Engineer: Which surface does the binder cover on this target, a bacterial SRPBCC domain-containing protein?

Target sequence: MLSLKLTTHIDINATPEQVWQVLTDFKSYESWNPFNRKVEGKLNIGEKLKIRIHPTKKKAMEFKPTLLEVKNAQSLSWLGHFLIPGLLDGNHRFEIYSQENGKTHLVHSERFSGVLVPIMHKNLTHITKDFEYMNQSLKLFVESKN

Starting binder, an 88-residue minibinder: SMTEEEKKELDKFLDRVIDALARLVTRKGRKRGLTDEETKNAILKYASQILREGLPFYGFELSDEEIEKKMEEAEKIAERVIEEFRKQ

This is the structural model for those sequences.
């Protein structure tokens, strides 16, 4: 299997439900999300979303991943591909965990797969920094609503 | 701007990307019963999209002349890959 998984974590001083509400409010992404700059689509499993990605200092790209997981206050994920399936596919996932203090531990990950993964390994690992920036932006946005 | 060494590295990277693309498209095309001509045309269509849309997304830009030259090389790669699969 030609794959690479990137995983990041962040603690958010808000409940899982509060984090979920922001993550599933696709209209709000333009306000807080520095990477997934715009997300359009219905919150239904199997729905094609339209997502505009704008990596720092690079040109934006639009892609249409399929929503795979919508588990209330637990997980949200989608699967997309570049050009054709199998070339470079990405499974973007948010996992929400309740901590003992009632606040949230978020695991934010993407699994890349396809024939380009070994060629682009170094480029793909740099996306971890974009995810960390996204996590901090999400944290600040969610916590500012308290 | 890119140094000569950076241009050489990008050129090698693109050859590897186009070769991987060609192999994937040829495998899928054979499963679907595509002709070699249909397969080559599909490879070239995706290669053009990589050069014109994919590279700018990653912060690299080629002139139209550089793209046309790379597309000539992409065609040679596609023909070589298709021939390899014929011999399989």
């Amino acid at each position: 299997m030609l794959s690479l998984k990137l995983t990041t974590h962040i603690d958010i001083n808000a409940t899982p439900e509060q984090v979920w509400q922001v993550l599933t409010d696709f209209k709000s992404y333009e306000s807080w999300n520095p990477f997934n700059r715009k997300v359009e689509g219905k919150l239904n499993i199997g729905e094609k979303l339209k997502i505009r990605i704008h990596p720092t200092k690079k040109k934006a790209m639009e892609f249409k991943p399929t929503l795979l997981e919508v588990k209330n206050a637990q997980s949200l994920s989608w699967l997309g591909h570049f050009l054709i399936p199998g070339l470079l596919d990405g499974n973007h996932r948010f996992e929400i965990y309740s901590q003992e203090n009632g606040k949230t531990h978020l695991v934010h990950s993407e699994r890349f797969s396809g024939v380009l993964v070994p060629i682009m390994h170094k480029n793909l690992t740099h996306i971890t920094k974009d995810f960390e920036y996204m996590n901090q932006s999400l944290k600040l946005f969610v916590e500012s609503k308290n | 701007s890119m140094t000569e060494e950076e241009k050489k590295e990008l050129d090698k990277f693109l050859d590897r990307v186009i070769d991987a693309l060609a192999r994937l498209v040829t495998r899928k095309g054979r499963k679907r019963g595509l002709t070699d001509e249909e397969t080559k045309n599909a490879i070239l269509k995706y290669a053009s999209q990589i050069l014109r849309e994919g590279l700018p997304f990653y912060g690299f830009e080629l002139s139209d002349e550089e793209i046309e030259k790379k597309m000539e090389e992409a065609e040679k790669i596609a023909e070589r890959v298709i021939e390899e699969f014929r011999k399989q």

Analyst: It covers a largely hydrophobic patch of loops, with neighbouring helix and strand residues. All structures here are computer models, and their effects on binding are predicted, not measured.

Engineer: The starting design is our parent sequence, and mutations are always in the binder. What about glutamine in place of Arg16 and valine in place of Leu21, both in helix 1?

Analyst: Arg16 rests on target Ile119, and Leu21 on target Leu87. Predicted binding is far weaker. Both contacts persist, but binder Ala20 loses target Val115. The shorter side chains may fill the interface less well.

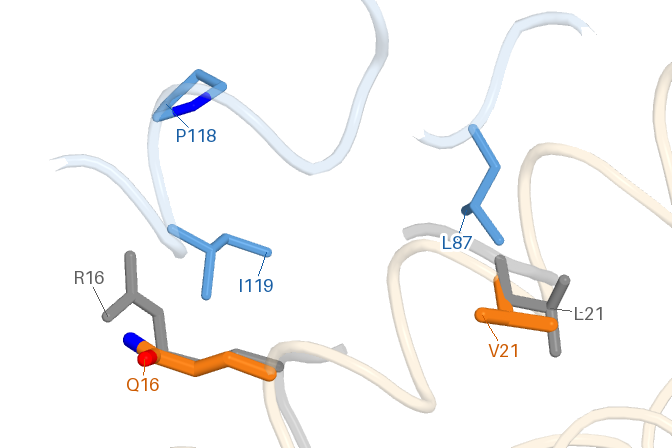
Glutamine in place of Arg16 and valine in place of Leu21 near target Leu87 and Ile119, with old side chains gray, new ones orange and target residues blue. Only one of the repeated predictions is pictured each time, with dashes for its possible hydrogen bonds; a bond that most other predictions lack is treated as absent in the text.

Engineer: Aspartate in place of Ala20, and leucine in place of Ile50?

Analyst: Ala20 meets target Val115, while Ile50, in helix 2, meets target Phe82 and Leu83. The variant ranks far lower, with no reliable pose. Burying a charge against valine could be costly, though either mutation may be responsible.

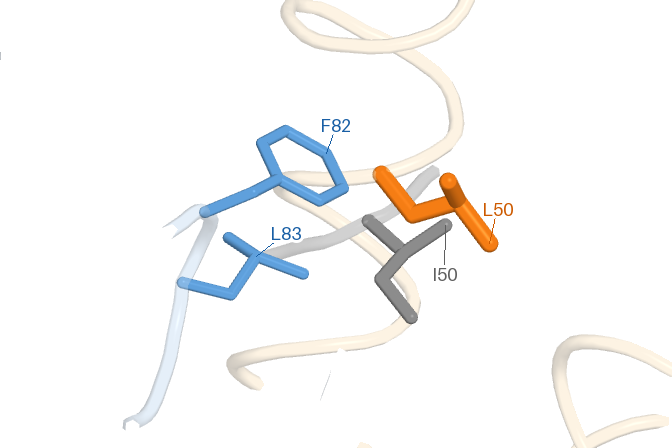
Leucine in place of Ile50, beside target Phe82 and Leu83.

Engineer: Leucine in place of Phe13, valine in place of Ile50 and tyrosine in place of Phe57?

Analyst: Phe13 covers target Ile119 and Met120, Ile50 covers target Phe82 and Leu83, and loop residue Phe57 touches target Ile53, Pro55, Ala60 and Met61. Predicted binding is much weaker. Leucine loses target Met120, valine loses Leu83, and tyrosine keeps only Pro55 and Met61, suggesting thinner packing throughout.

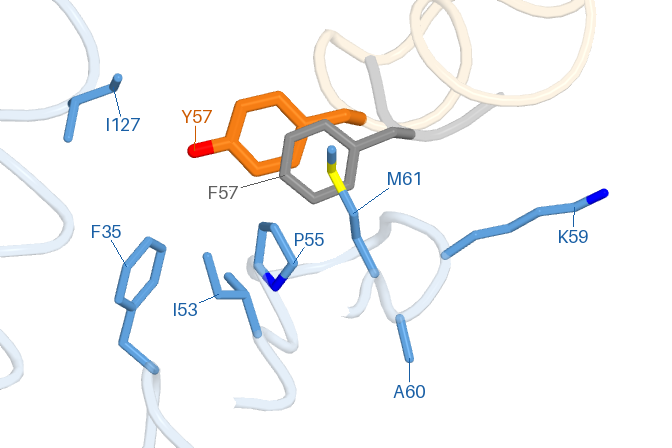
Tyrosine in place of Phe57, near target Ile53, Pro55, Ala60 and Met61.

Engineer: Valine in place of Phe13, with glutamine in place of Arg16?

Analyst: Both original residues lie against target Ile119. This ranks far lower, and its placement is uncertain. Shrinking both may leave that hydrophobic side chain poorly covered.

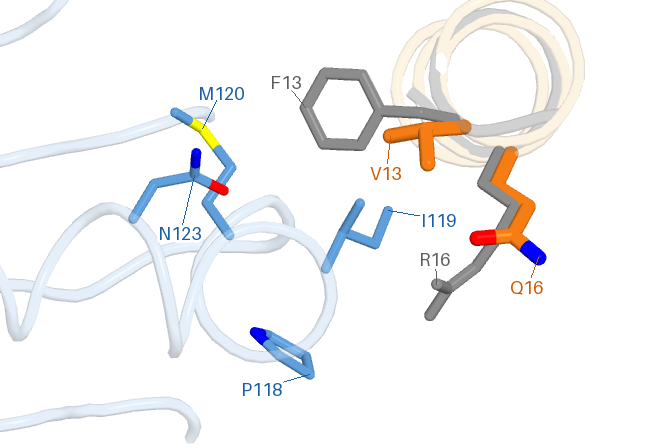
Valine in place of Phe13 and glutamine in place of Arg16, overlaid on the parent's pose near target Ile119 and Met120.

Engineer: Leucine in place of Arg16, tryptophan in place of Tyr46 and glutamine in place of Phe57?

Analyst: Arg16 contacts target Ile119, Tyr46 target Leu83 and Ile84, and Phe57 the patch around target Met61. Predicted binding is far weaker. No dependable pose emerges, but trading a hydrophobic ring for an amide is a plausible cost.

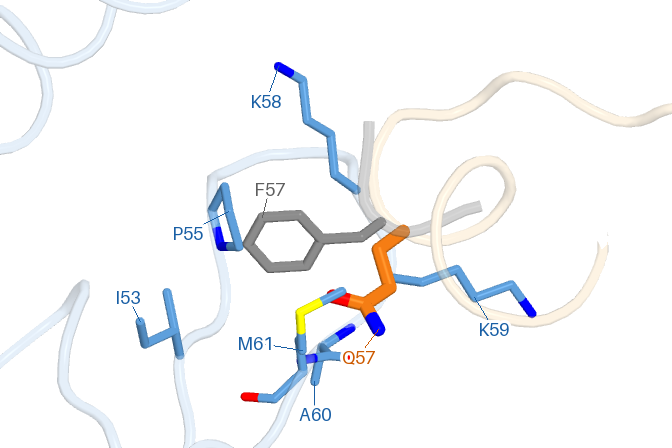
Glutamine in place of Phe57, overlaid on the parent's pose near target Pro55 and Met61.

Engineer: Phenylalanine in place of both Leu24 and Leu34, plus methionine in place of Gln49?

Analyst: Leu24 touches target Ile84, Gly86, Leu87 and Val115, Leu34 has no steady partner, and Gln49 touches target Leu83. This ranks higher and becomes the parent sequence. Phe24 loses target Leu87, Phe34 stays off the interface, and Met49 keeps target Leu83, plausibly a better match for a nonpolar side chain. Some helix 1 contacts go, while binder Leu55 gains target Phe82 and Met120, and binder Pro56 gains target Met61. No single mutation can be credited.

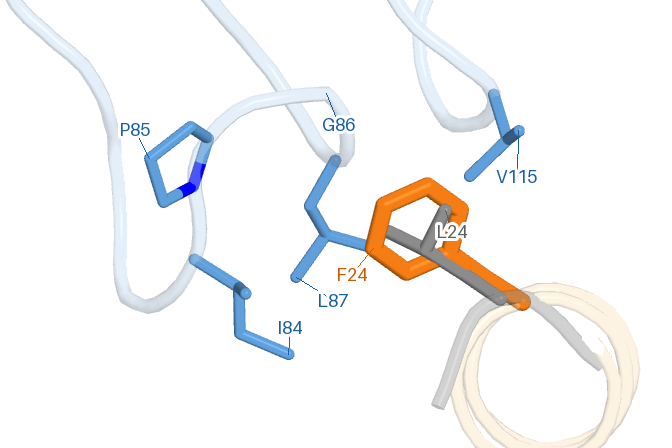
Phenylalanine in place of Leu24, beside target Ile84, Gly86, Leu87 and Val115.

Engineer: Histidine in place of Arg16, and tyrosine in place of Leu21?

Analyst: The parent's residues meet target Ile119 and Leu87, respectively. Predicted binding is much weaker, without a trustworthy pose. Rigid rings may fit poorly where flexible chains sat.

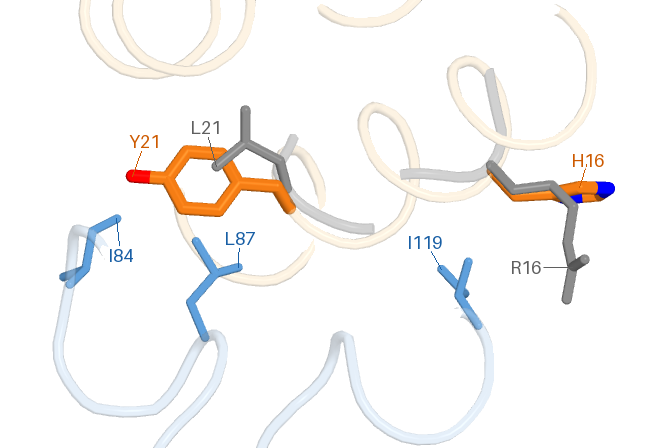
Histidine in place of Arg16 and tyrosine in place of Leu21, overlaid on the parent's pose near target Leu87 and Ile119.

Engineer: Leucine in place of Phe24, and methionine in place of Phe57?

Analyst: Phe24 touches target Ile84, Gly86 and Val115. In this parent, Phe57 reaches target Phe35, Pro55, Phe112, Leu124 and Ile127, with a backbone hydrogen bond to target Lys58. The pair ranks far lower. Leu24 regains target Leu87, but Met57 touches only target Met61, so losing the ring is the likelier cause.

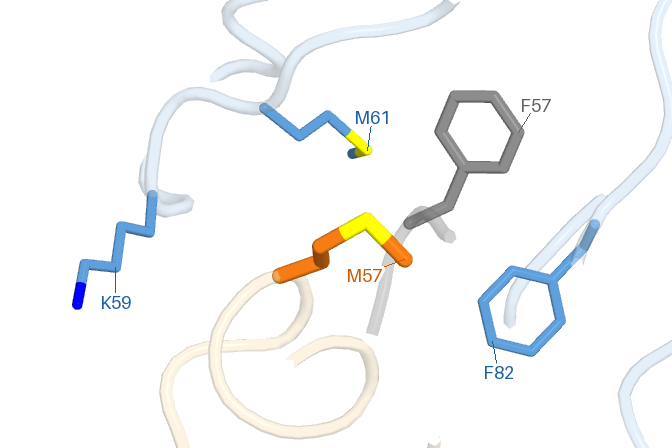
Methionine in place of Phe57 near target Lys59, Met61 and Phe82, with the old binder overlaid on the new pose.

Engineer: Methionine in place of Phe24, phenylalanine in place of Pro56 and aspartate in place of Phe57?

Analyst: Phe24 and Phe57 start with those same contacts, and Pro56 touches target Met61, Phe82 and Leu88. Predicted binding is weaker. Met24 adds target Leu87, and Asp57 keeps only target Pro55. Phe56 takes over target Phe112, Leu124 and Ile127, perhaps partly replacing the lost ring.

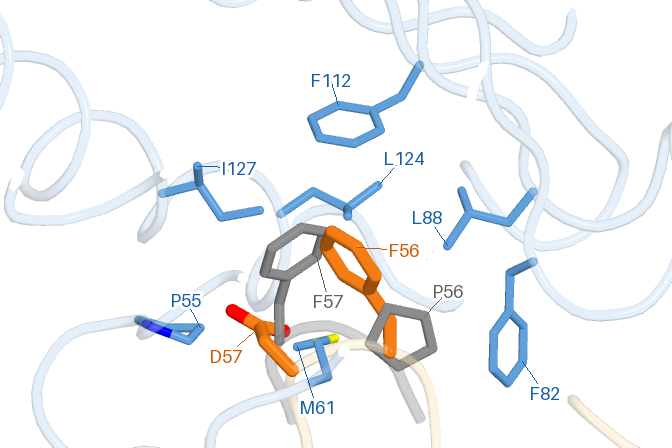
Phenylalanine in place of Pro56 and aspartate in place of Phe57, near target Pro55, Phe112, Leu124 and Ile127.

Engineer: Methionine in place of both Phe13 and Pro56, with isoleucine in place of Arg16?

Analyst: Phe13 and Arg16 share target Ile119, Phe13 also covers target Met120, and Pro56 sits by target Met61, Phe82 and Leu88. The variant ranks lower. Ile16 keeps its contact and Met56 exchanges target Met61 for Phe63, but Met13 only grazes target Ile119 and Asn123. That looser packing may explain the decline.

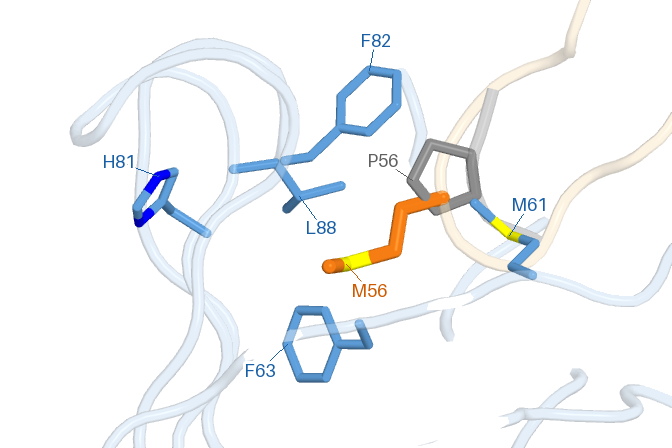
Methionine in place of Pro56, near target Met61, Phe63, Phe82 and Leu88.

Engineer: Phenylalanine in place of Val17, and valine in place of Ile50?

Analyst: Val17 brushes target Leu116 and Ile119, and Ile50 rests on target Phe82 and Leu83. Predicted binding is far weaker, and the pose is unresolved. The ring might crowd the interface, while valine again offers less reach.

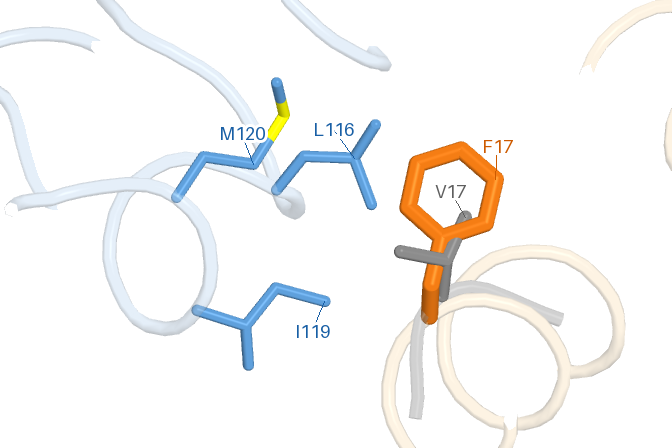
Phenylalanine in place of Val17, near target Leu116, Ile119 and Met120.

Engineer: Isoleucine in place of Val17, and glutamate in place of both Ala20 and Leu55?

Analyst: Val17 and Ala20 lightly touch the region around target Leu116, while Leu55 lies on target Phe82 and Met120. This ranks lower. Ile17 and Glu20 make fuller contact, but Glu55 has no steady partner and the neighbouring binder loop loses contacts. Charge probably suits these nonpolar surfaces poorly.

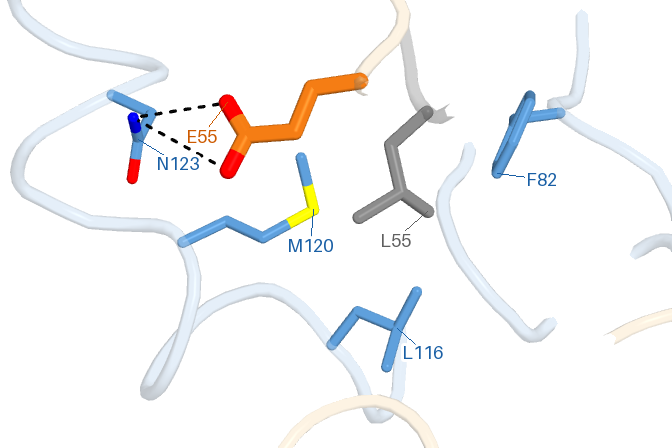
Glutamate in place of Leu55, near target Phe82 and Met120.

Engineer: Glutamate in place of each of Asp11, Arg16 and Lys28?

Analyst: Asp11 has no steady contact, Arg16 meets target Ile119, and Lys28 grazes target Pro85. Predicted binding is much weaker. Only Glu16 holds a contact, still with target Ile119, and binder Pro56 and Phe57 lose partners. The added negative charge may clash with nearby backbone oxygens or nonpolar surface.

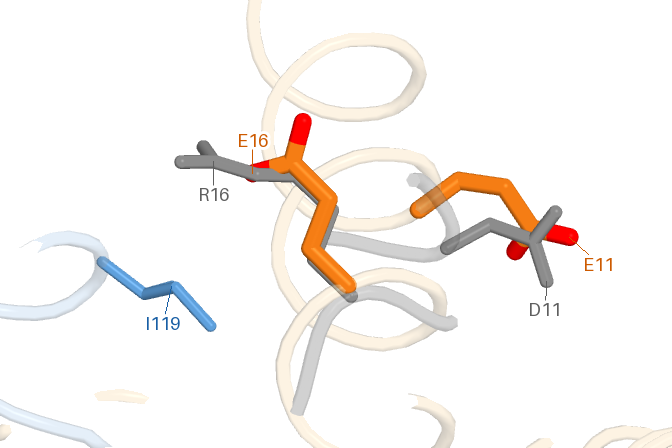
Glutamate in place of Arg16 and Asp11, with target Ile119.

Engineer: Tryptophan in place of Arg16, and phenylalanine in place of Tyr46?

Analyst: Arg16 leans on target Ile119, and Tyr46 on target Leu83 and Ile84. The result ranks far lower, with no credible pose. The bulky tryptophan seems the more disruptive mutation, though that is an inference.

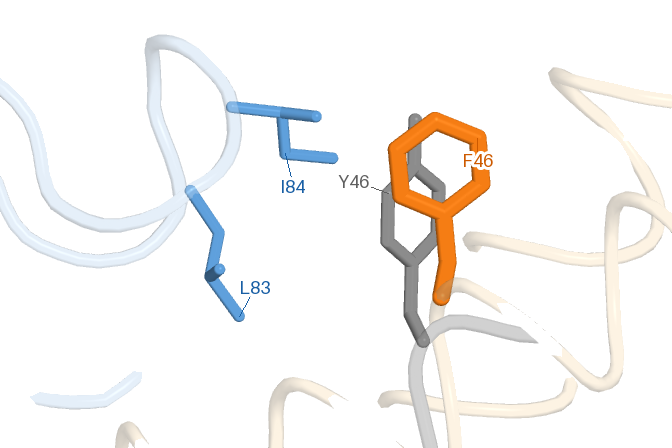
Phenylalanine in place of Tyr46, beside target Leu83 and Ile84.

Engineer: Phenylalanine in place of both Arg16 and Ala20?

Analyst: Arg16 contacts target Ile119, and Ala20 skims target Val115, Leu116 and Ile119. Predicted binding is far weaker. The pose is again uncertain; there may be too little room for rings on this helix face.

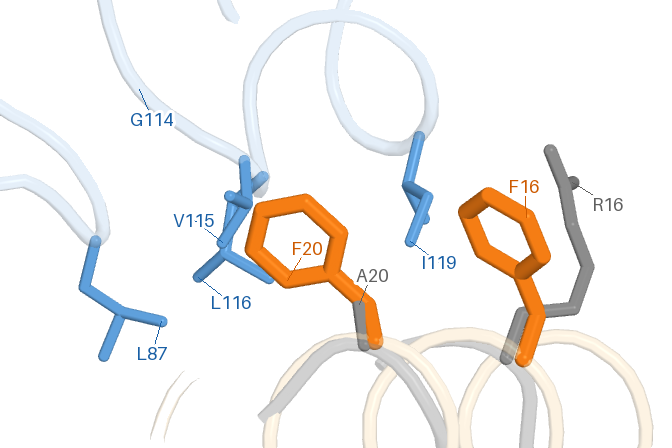
Phenylalanine in place of Arg16 and Ala20, overlaid on the parent's pose near target Val115, Leu116 and Ile119.

Engineer: Methionine in place of Leu10, leucine in place of Phe24 and valine in place of Ala74?

Analyst: Only Phe24 has steady contacts, with target Ile84, Gly86 and Val115. The ranking is essentially unchanged, so the parent stays. Leu24 adds target Leu87, and the other two remain off the interface. Either side chain appears acceptable at position 24.

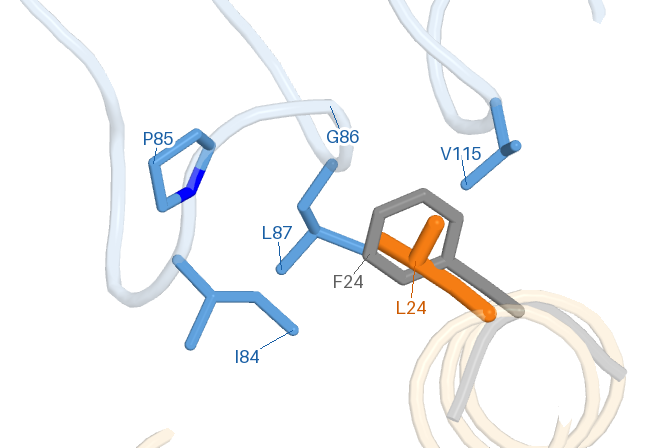
Leucine in place of Phe24, near target Ile84, Leu87 and Val115.

Engineer: Leucine in place of Phe24, with aspartate in place of Gly59?

Analyst: Phe24 has those same partners, and loop residue Gly59 just brushes target Lys58. Predicted binding is stronger, making this the parent sequence. Leu24 recovers target Leu87, and binder Lys28 regains a hydrogen bond to the backbone of target Pro85. Asp59 lies against target Lys58 and Lys59, hydrogen bonding to the latter's backbone. Since Leu24 brought no gain in the previous trial, an acid beside these lysines is the likelier contributor.

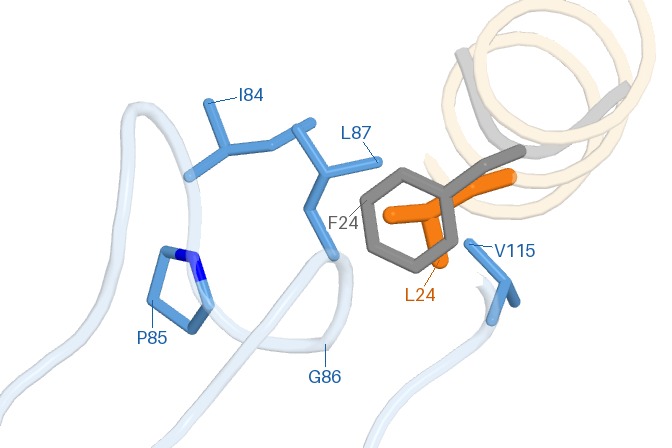
Leucine in place of Phe24, beside target Pro85, Gly86 and Leu87.

Engineer: Methionine in place of Leu21, and phenylalanine in place of Tyr46?

Analyst: Leu21 meets target Leu87, and Tyr46 target Leu83 and Ile84. This ranks about level, and the parent stays. Those contacts all survive, suggesting the tyrosine hydroxyl is dispensable and supporting the earlier suspicion of tryptophan at position 16.

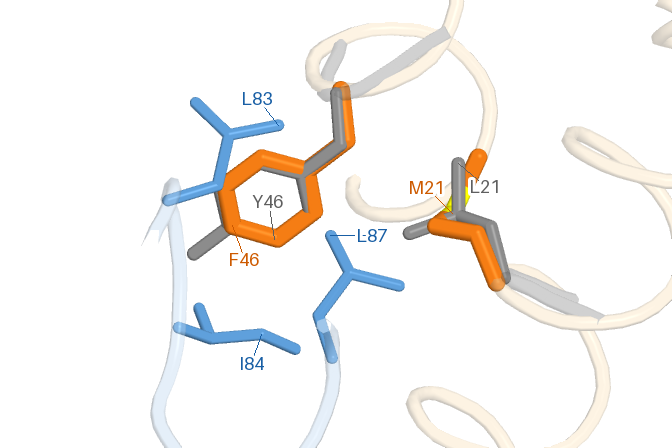
Methionine in place of Leu21 and phenylalanine in place of Tyr46, near target Leu83, Ile84 and Leu87.

Engineer: Threonine in place of Arg16, leucine in place of Lys28 and tryptophan in place of Phe57?

Analyst: Arg16 touches target Ile119, Lys28 bonds to target Pro85, and Phe57 contacts target Pro55, Met61, Phe112, Leu124 and Ile127. Predicted binding is about the same, so nothing carries forward. Thr16 keeps its contact and Leu28 loses the hydrogen bond. Trp57 loses target Phe112 but adds target Phe35, Ile53 and a backbone hydrogen bond to Asn123, so gains may offset losses.

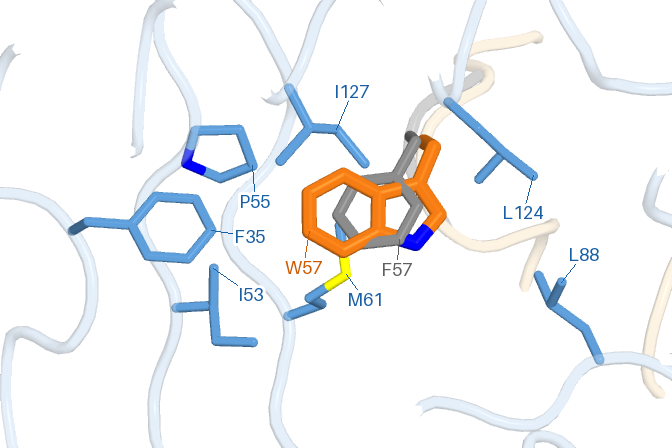
Tryptophan in place of Phe57, near target Phe35, Met61, Leu124 and Ile127.

Engineer: Which design ranks highest overall?

Analyst: The one with phenylalanine in place of Leu34, methionine in place of Gln49 and aspartate in place of Gly59. It ranks far higher than the start, with a confidently modelled interface.

Final binder: SMTEEEKKELDKFLDRVIDALARLVTRKGRKRGFTDEETKNAILKYASMILREGLPFYDFELSDEEIEKKMEEAEKIAERVIEEFRKQ

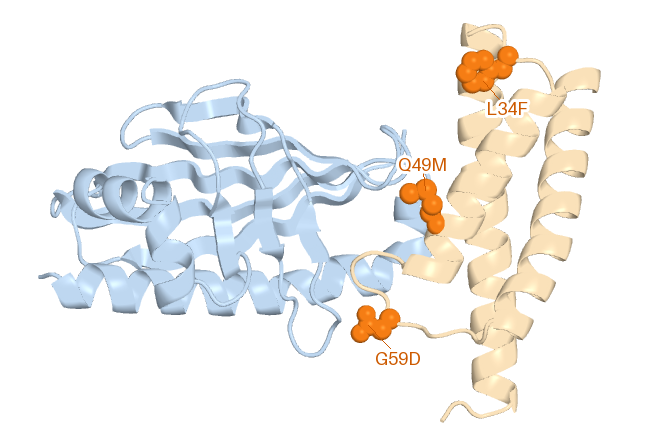
The final complex, with the target pale blue, the binder pale orange and side chains that differ from the start as orange spheres.

Engineer: What does this target want from a binder?

Analyst: The predictions favor broad hydrophobic coverage with an acidic edge, though mutations came in groups, so individual preferences are inferred. In the binder's helix 1, they favor Phe13 over target Ile119 and Met120, compact residues at 17 and 20, leucine or methionine at 21, and leucine or phenylalanine at 24. In helix 2, tyrosine or phenylalanine at 46, Met49 and Ile50 cover target Phe82 to Ile84. The binder's loop does best with Leu55, Pro56, phenylalanine or tryptophan at 57, and Asp59 beside the target's lysines.

They disfavor rings at binder positions 16, 17, 20 and 21, smaller residues at 13 and 50, acids at 16, 20, 55 and 57, and methionine, glutamine or tyrosine at 57.